# Fitting an antibody to AP-4-A phosphorylase

This site on AP-4-A phosphorylase from Candidatus Cloacimonadota poses a mixed chemical problem: leucine and isoleucine side chains lie among glutamates and lysines. A binder has to cover the nonpolar surface while giving the nearby charges either a polar partner or access to water.

Target sequence: MKCIFCYISAEKYLAENQYFFVIQDIHPITKGHSLIISKRHTTDFFSLQPEEMIALLDISKIMRNLLDEELHPEAYNLLMNCGSAAHQSIFHFHLHFIPRYHKDGLSLRAINAKLRSISF

Starting antibody Fv: VH: QVQLVQSGAEVKKPGASVKVSCKASGYDFSLYVLHWVRQAPGQGLEWMGYIRILSGRTNYHQNFKDRVTMTRDTSISTAYMELSRLRSDDTAVYYCARKGPLYLPYDTLGPWGQGTTVTVSS VL: DIVMSQSPSSLSASVGDRVTITCKSSQSLSLGPNDNNALAWYQQKPGKSPKLLIYWGKKLASGVPDRFSGSGSGTDFTLTISSLQPEDFATYYCQQHLHPITFGQGTKLEIK

Modelled complex:
Amino acid sequence: MKCIFCYISAEKYLAENQYFFVIQDIHPITKGHSLIISKRHTTDFFSLQPEEMIALLDISKIMRNLLDEELHPEAYNLLMNCGSAAHQSIFHFHLHFIPRYHKDGLSLRAINAKLRSISF
Amino acid sequence: QVQLVQSGAEVKKPGASVKVSCKASGYDFSLYVLHWVRQAPGQGLEWMGYIRILSGRTNYHQNFKDRVTMTRDTSISTAYMELSRLRSDDTAVYYCARKGPLYLPYDTLGPWGQGTTVTVSS
Amino acid sequence: DIVMSQSPSSLSASVGDRVTITCKSSQSLSLGPNDNNALAWYQQKPGKSPKLLIYWGKKLASGVPDRFSGSGSGTDFTLTISSLQPEDFATYYCQQHLHPITFGQGTKLEIK
Repeated sequence: MKCIFCYISAEKYLAENQYFFVIQDIHPITKGHSLIISKRHTTDFFSLQPEEMIALLDISKIMRNLLDEELHPEAYNLLMNCGSAAHQSIFHFHLHFIPRYHKDGLSLRAINAKLRSISF
Repeated sequence: QVQLVQSGAEVKKPGASVKVSCKASGYDFSLYVLHWVRQAPGQGLEWMGYIRILSGRTNYHQNFKDRVTMTRDTSISTAYMELSRLRSDDTAVYYCARKGPLYLPYDTLGPWGQGTTVTVSS
Repeated sequence: DIVMSQSPSSLSASVGDRVTITCKSSQSLSLGPNDNNALAWYQQKPGKSPKLLIYWGKKLASGVPDRFSGSGSGTDFTLTISSLQPEDFATYYCQQHLHPITFGQGTKLEIK
């Protein structure tokens, strides 16, 4: 099966660095819901190399700054599923970057339910 | 507020190069993509390419790929477009323009710089 | 490249008139289920840089008067000015923002 994250055009990137790129989630849970995706085809958080971990922190801060400037969220959920028992459906590292807003009414349970209903 | 201020008009001979600057203010320069668009006298708008400021990644339209170089200096919030081997049909106003909403891929262009007139004549 | 064709190339009208300008793309500009299209409209006055009017085919940019509206989908798009004002005499461009970016050739709107 062809990995959908391996063939994302750079024109869709919201941001990038040496090891990661960011795109808009096609089924956003909140305004600004984004995916941080590894450029290398690797499975999950635990398969990242040390230099990739530094780059993940760096791109996450860039995304916070970008979304803070444009959308002014109050907080963020950063979520990733590692393994099929945790409902990982695409075995290429991706991190859900979900901005949160005052009184947006979403519990973690509701967010998890929405993420499980999303397919690519 | 958000401003893009471009370098002044240039007169060049065929075969020369021109380097147009675009100084940004009023926003976080590194977070954005900057596009270059030109407009020949009495003609429409022609997209030349973009540079993603933080990474330096460029994407040039095929018509300019061999002659254009887009760069930036983040320490002075300035982008540059250099066009080489100039011809008389490169006479145009050259604009820099910022990509619109940051969280959406390459949607729209704005704000725009004031434009830089480049005249190529013998 | 996606070809953008505007019509008419020029148009004369009076203050108060309703004006429509059309733009046709060689490929669908649909962005999927959200009914958004990768289509923007710009206004350019002589000696000035372009100004964004409409994005995603129909969304009004900040600070743009509501006499401007965008409609259409897929390959066929329309910019409408419901009651023309003196400051609206300009050249109008459509732009697709799939890649590579291309513009229509422009529509010059002149006062009659």

Heavy-chain residues carry the prefix H:, light-chain residues carry L:, and target residues have no prefix. Numbering is sequential along each chain. All structures and binding changes here are computational predictions, not laboratory measurements. Each trial is made from, and compared with, the working design, meaning the best one so far.

## Trial 1

Q: What does H:L102H/H:Y106W do in CDR-H3?

A: Predicted binding is reduced, and the starting design stays. H:L102 rests against L66 and E70, whereas histidine contacts L14 and L66, hydrogen-bonds to E70, and makes backbone hydrogen bonds to Q24 and E70. H:Y106 only grazes K12, while tryptophan lies against E11 and K12 and bonds to Q24 through its backbone.

Elsewhere, despite some gains, H:L31 loses N65, H:Y32 loses E69 and H:L54 loses I62. The new contacts may come at the expense of the fit along that target helix, though neither substitution can be blamed individually.

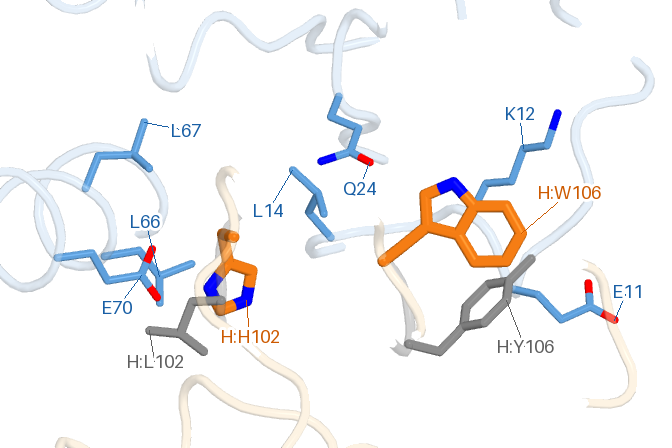
H:L102H/H:Y106W near E11, K12, L14, Q24, L66 and E70, with old side chains in gray, new ones in orange and target residues in blue. Here and below, any dashes link polar atoms that lie close in one sampled model; a bond that most other predictions lack is treated as absent in the text.

## Trial 2

Q: How does H:L31S in CDR-H1 fare?

A: It is computed to be strongly unfavorable and is dropped. H:L31 sits against I62 and N65 on a target helix, and the serine variant cannot be placed reliably. Serine is short and polar, so a plausible inference is that this version of the interface depends on the nonpolar cover leucine supplies.

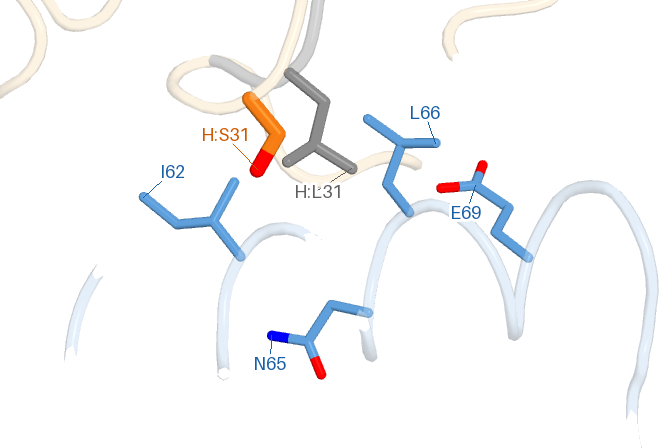
H:L31S beside target I62, N65, L66 and E69.

## Trial 3

Q: What follows from H:R52F/H:L102V, in CDR-H2 and CDR-H3?

A: The pair reduces predicted binding and is not kept. H:R52 lies against Y13 and E16, hydrogen-bonding to the Y13 backbone and forming a salt bridge with E16. H:L102 contacts L66 and E70. A phenylalanine side chain can make neither polar bond, and valine has less reach than leucine, but without a dependable model of the complex the cause stays open.

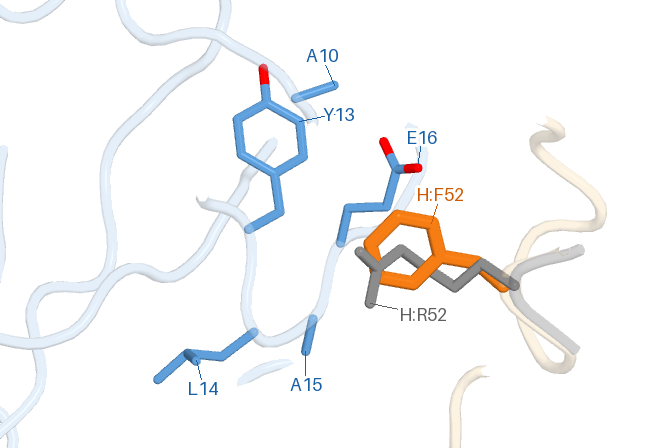
H:R52F with target A10, Y13, L14, A15 and E16.

## Trial 4

Q: What about H:R52F/H:L104G, in the same two loops?

A: Predicted binding is greatly reduced, so the working design stands. The arginine that bonds to Y13 and E16 is again removed, and the variant's binding position is uncertain. H:L104 only brushes L14 and Q24, but glycine could loosen CDR-H3 by making its backbone more flexible. The trial does not separate that possibility from the loss of arginine.

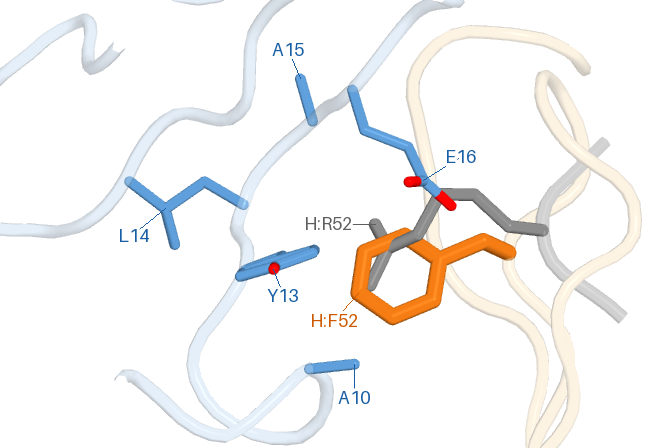
H:R52F next to target Y13, L14 and E16.

## Trial 5

Q: How does the CDR-H1 substitution H:L31Y compare?

A: The computed effect is strongly unfavorable, and leucine stays. No trustworthy arrangement emerges to show what becomes of the contacts with I62 and N65. Tyrosine's broad, rigid ring may fit poorly against this part of the helix. In the starting design, then, neither a small polar residue nor a large aromatic one stands in for leucine.

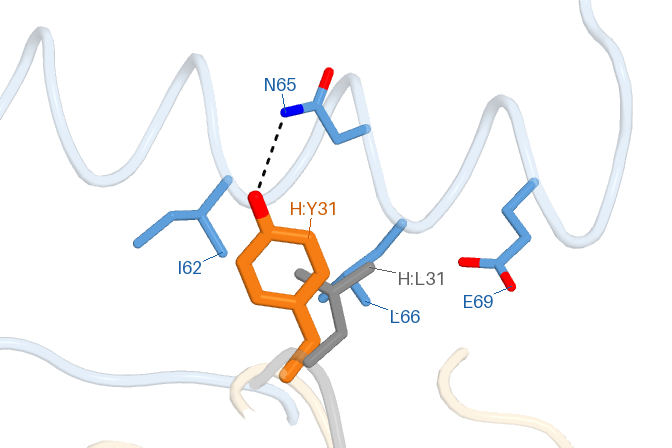
H:L31Y alongside target I62, N65, L66 and E69.

## Trial 6

Q: What happens with H:Y103F in CDR-H3?

A: Predicted binding is sharply reduced, and the substitution is discarded. H:Y103 leans on L71, while the variant has no reliable placement. Phenylalanine lacks only the hydroxyl, which makes no identified hydrogen bond to the target, so the contacts do not explain this result.

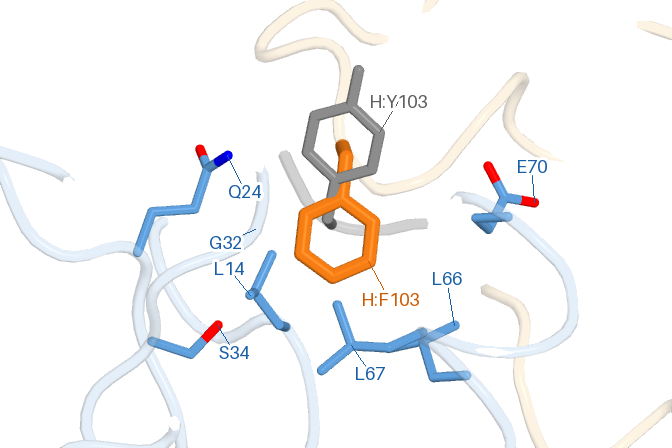
H:Y103F among target L14, Q24, G32, L66, L67 and E70.

## Trial 7

Q: What is the effect of H:D28T/H:L54H, in CDR-H1 and CDR-H2?

A: Predicted binding is improved, and both substitutions enter the working design. H:D28 scarcely reaches E69, whereas threonine hydrogen-bonds to it. H:H54 keeps leucine's contact with I62 and adds a hydrogen bond to the E16 backbone, although H:R52 loses its salt bridge to E16.

Threonine removes a negative charge near a glutamate, and histidine offers both a packing surface and polar nitrogens. Either or both could account for the gain.

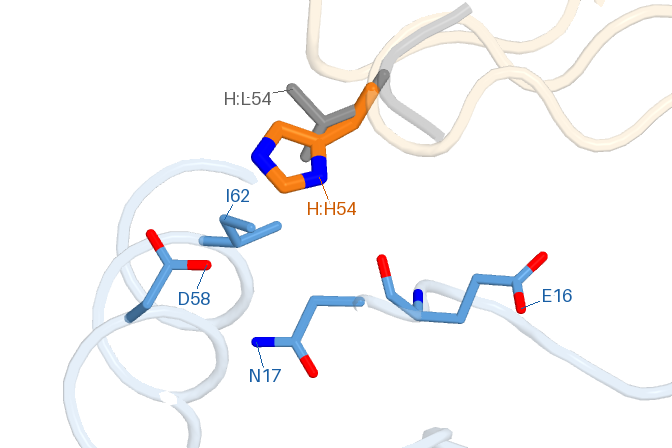
H:L54H with target E16, N17, D58 and I62.

## Trial 8

Q: How does H:R52K/H:S55T/H:L102W, spanning CDR-H2 and CDR-H3, turn out?

A: The set is computed to be highly unfavorable and is left behind. In the working design, H:R52 hydrogen-bonds to the backbone of Y13 and L14, H:S55 bonds to E16, and H:L102 fits against L66 and E70. The variant's contacts cannot be assigned with confidence. Lysine lacks arginine's flat array of hydrogen-bond donors, threonine adds a branch and tryptophan adds much bulk, so any of them might disturb the fit.

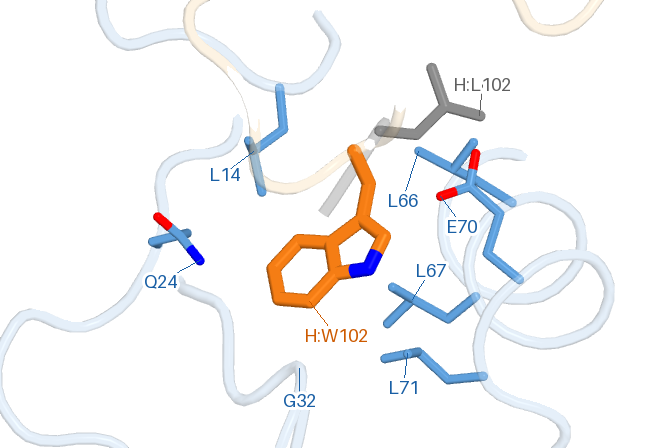
H:L102W amid target L14, Q24, L66, L67, E70 and L71.

## Trial 9

Q: What does H:R52Y/H:R57K/H:L102D do in those loops?

A: It greatly reduces predicted binding, and nothing is carried forward. It replaces H:R52, which bonds to the target backbone, H:R57, which forms a salt bridge with E16, and H:L102, which covers L66 and E70. The new complex is too uncertain to interpret. Aspartate would plausibly be ill suited between a leucine and a glutamate, but the two arginine replacements may also contribute.

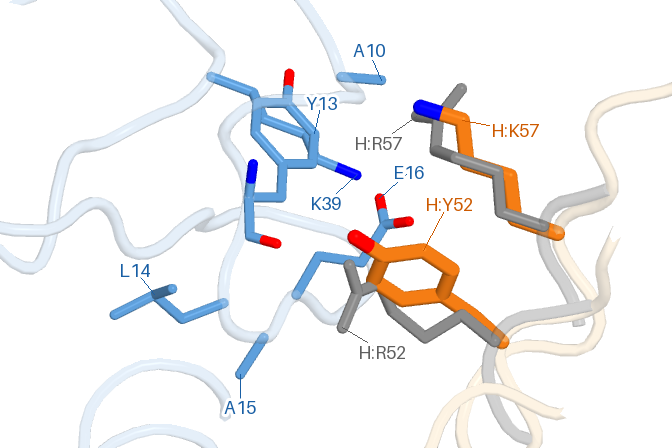
H:R52Y/H:R57K, laid onto the earlier design's pose, near target A10, Y13, E16 and K39.

## Trial 10

Q: What comes of H:L31S/L:L98Y, in CDR-H1 and CDR-L3?

A: Predicted binding is reduced, and the pair is set aside. H:L31 rests on N65, while serine only skims I62, N65 and L66. L:L98 has no steady target contact, and tyrosine just grazes E11.

Elsewhere, salt bridges form from H:R52 to E16 and from H:R98 to E70, and H:H54 trades its bond to the E16 backbone for one to D58. H:R52 loses its bond to the L14 backbone, and H:S55 its packing against E16. The polar gains apparently fail to offset the losses.

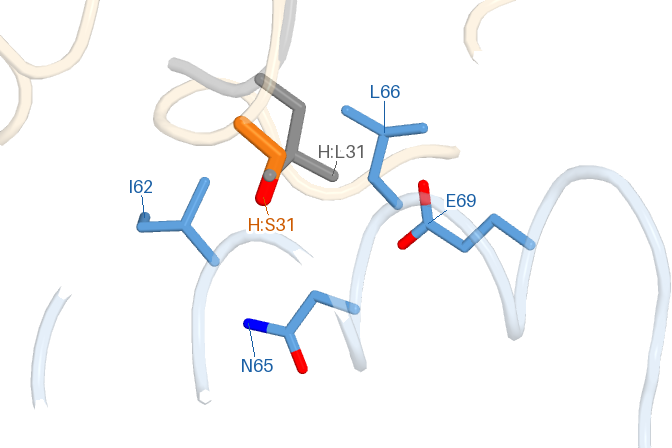
H:L31S facing target I62, N65, L66 and E69.

## Trial 11

Q: How does H:R52K/H:L102V/H:Y103Q fare in CDR-H2 and CDR-H3?

A: The computed result is very unfavorable, leaving the working design as it was. Beforehand, H:R52 bonds to the Y13 and L14 backbone, H:L102 contacts L66 and E70, and H:Y103 lies against K31 and L71. Afterward, no clear binding arrangement is found. Polar glutamine may cover L71 poorly and lysine may not reproduce arginine's bonds, but neither idea is tested alone.

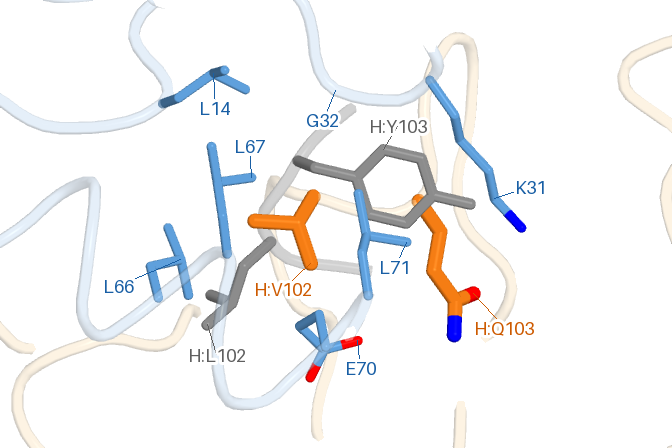
H:L102V/H:Y103Q near target L14, K31, L66, E70 and L71.

## Trial 12

Q: What happens when H:L31I/H:H54N/H:L102V alters all three heavy-chain CDRs?

A: Predicted binding is reduced, so none of these is retained. H:I31 contacts I62 and L66 as well as leucine's partner N65, and H:R52 regains its salt bridge to E16. However, H:N54 only brushes E16, N17 and I62, giving up histidine's packing and hydrogen bond. H:V102 still meets L66 and E70 but loses the backbone hydrogen bond to E70. These losses may outweigh the added contacts.

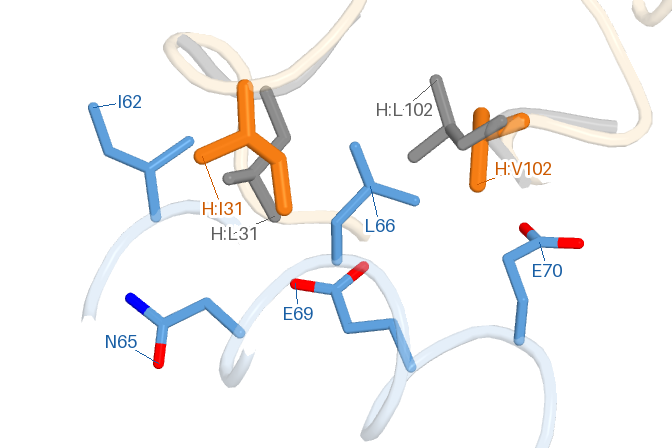
H:L31I/H:L102V along target I62, N65, L66, E69 and E70.

## Trial 13

Q: What is the effect of H:R52F/H:L102V/H:Y103I in CDR-H2 and CDR-H3?

A: The combination is computed to be favorable and becomes the working design. H:F52 lies against Y13 and E16 without arginine's hydrogen bonds. Where leucine met L66 and E70, H:V102 nestles among L14, L67, E70 and L71, and its backbone bonds to Q24 as well as E70. H:I103 keeps tyrosine's contacts with K31 and L71. In CDR-H1, H:L31 gains I62 and L66, and H:Y32 gains L66. A few contacts go, including the bond from H:H54 to the E16 backbone.

Two compact, branched side chains may let CDR-H3 settle closer to the target's leucines. H:R52F/H:L102V reduces predicted binding in trial 3, so context matters. H:Y103I cannot take sole credit, because H:D28T/H:L54H is also present now.

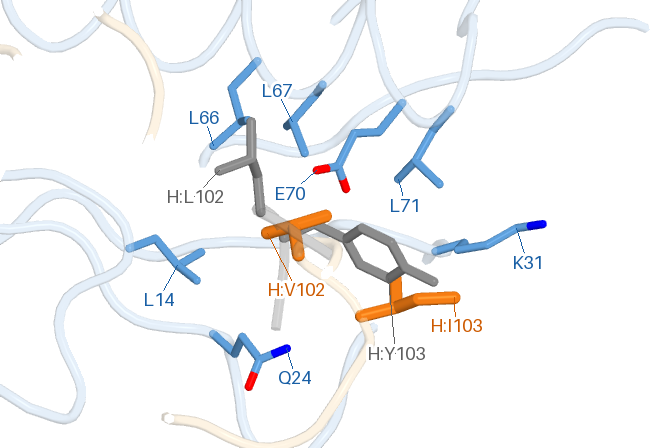
H:L102V/H:Y103I among target L14, Q24, K31, L67, E70 and L71.

## Trial 14

Q: What does H:D107N do in CDR-H3?

A: It improves predicted binding and joins the working design. Aspartate and asparagine both make only glancing contact with E11, so no new bond explains the gain. The two are similar in size, which suggests that removing a negative charge eases repulsion from E11 and the wider acidic surface.

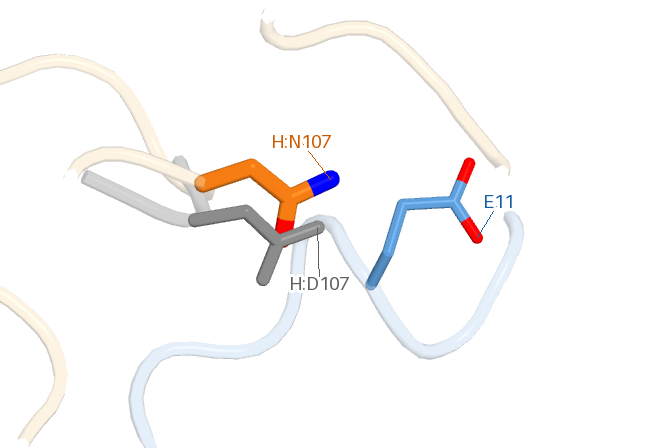
H:D107N beside target E11.

## Trial 15

Q: How does H:L31S/H:V33I/H:P101F, in CDR-H1 and CDR-H3, compare?

A: Predicted binding is essentially unchanged, and the working design is kept. H:L31 covers I62, N65 and L66, while serine retains L66 and hydrogen-bonds to the I62 backbone. The other two positions stay peripheral, with H:I33 grazing Y13 and L14 and H:F101 grazing E70.

H:T28, H:Y32 and H:F52 gain contacts, but H:Y50 loses E11 and H:V102 loses its backbone bond to Q24, so the effects may cancel. Serine's tolerance here, unlike in trial 2, could reflect either its companions or the substitutions already adopted.

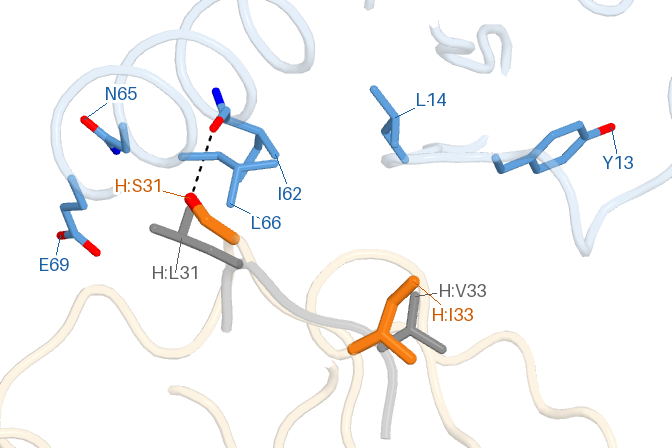
H:L31S/H:V33I near target Y13, L14, I62, N65 and L66.

## The resulting design

The best design overall comes from trial 14 and carries H:D28T/H:R52F/H:L54H/H:L102V/H:Y103I/H:D107N. Its predicted binding is greatly improved over the start, and its interface is modelled with confidence.

Final sequences: VH: QVQLVQSGAEVKKPGASVKVSCKASGYTFSLYVLHWVRQAPGQGLEWMGYIFIHSGRTNYHQNFKDRVTMTRDTSISTAYMELSRLRSDDTAVYYCARKGPVILPYNTLGPWGQGTTVTVSS VL: DIVMSQSPSSLSASVGDRVTITCKSSQSLSLGPNDNNALAWYQQKPGKSPKLLIYWGKKLASGVPDRFSGSGSGTDFTLTISSLQPEDFATYYCQQHLHPITFGQGTKLEIK

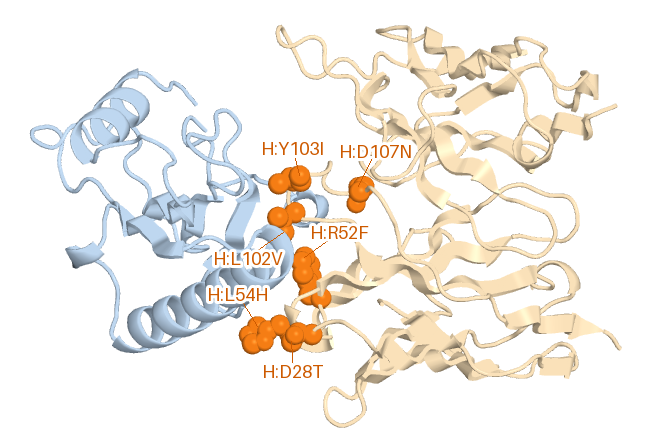
The whole final complex, with the target in pale blue, the binder in pale orange and side chains that differ from the start as orange spheres.

## What this target wants from a binder

The predictions favor aliphatic side chains over the nonpolar surface. H:V102 and H:I103 together cover L14, L66 and L71, with the H:V102 backbone bonding to Q24 and E70. H:L31 covers I62, N65 and L66. Aromatic H:F52 suits the surface around Y13 and E16, though it is favorable only as part of a combination.

Around this core, the predictions favor hydrogen-bonding partners for the target's acids: H:T28 for E69, H:Y32 for E70, H:H54 for D58 and H:S55 for E16, which also forms a salt bridge with H:R57. H:Y50, H:Y106 and L:H99 lie against E11, and neutral asparagine is preferred to aspartate at nearby H:107.

They argue against negative charge near the glutamates, and against serine or tyrosine at H:31 or phenylalanine at H:103 as lone substitutions in the starting design. Every tested combination with histidine, tryptophan or aspartate at H:102, or lysine or tyrosine at H:52, is computed to be unfavorable. Because the same substitution can fare differently in different company, these positions are best judged together.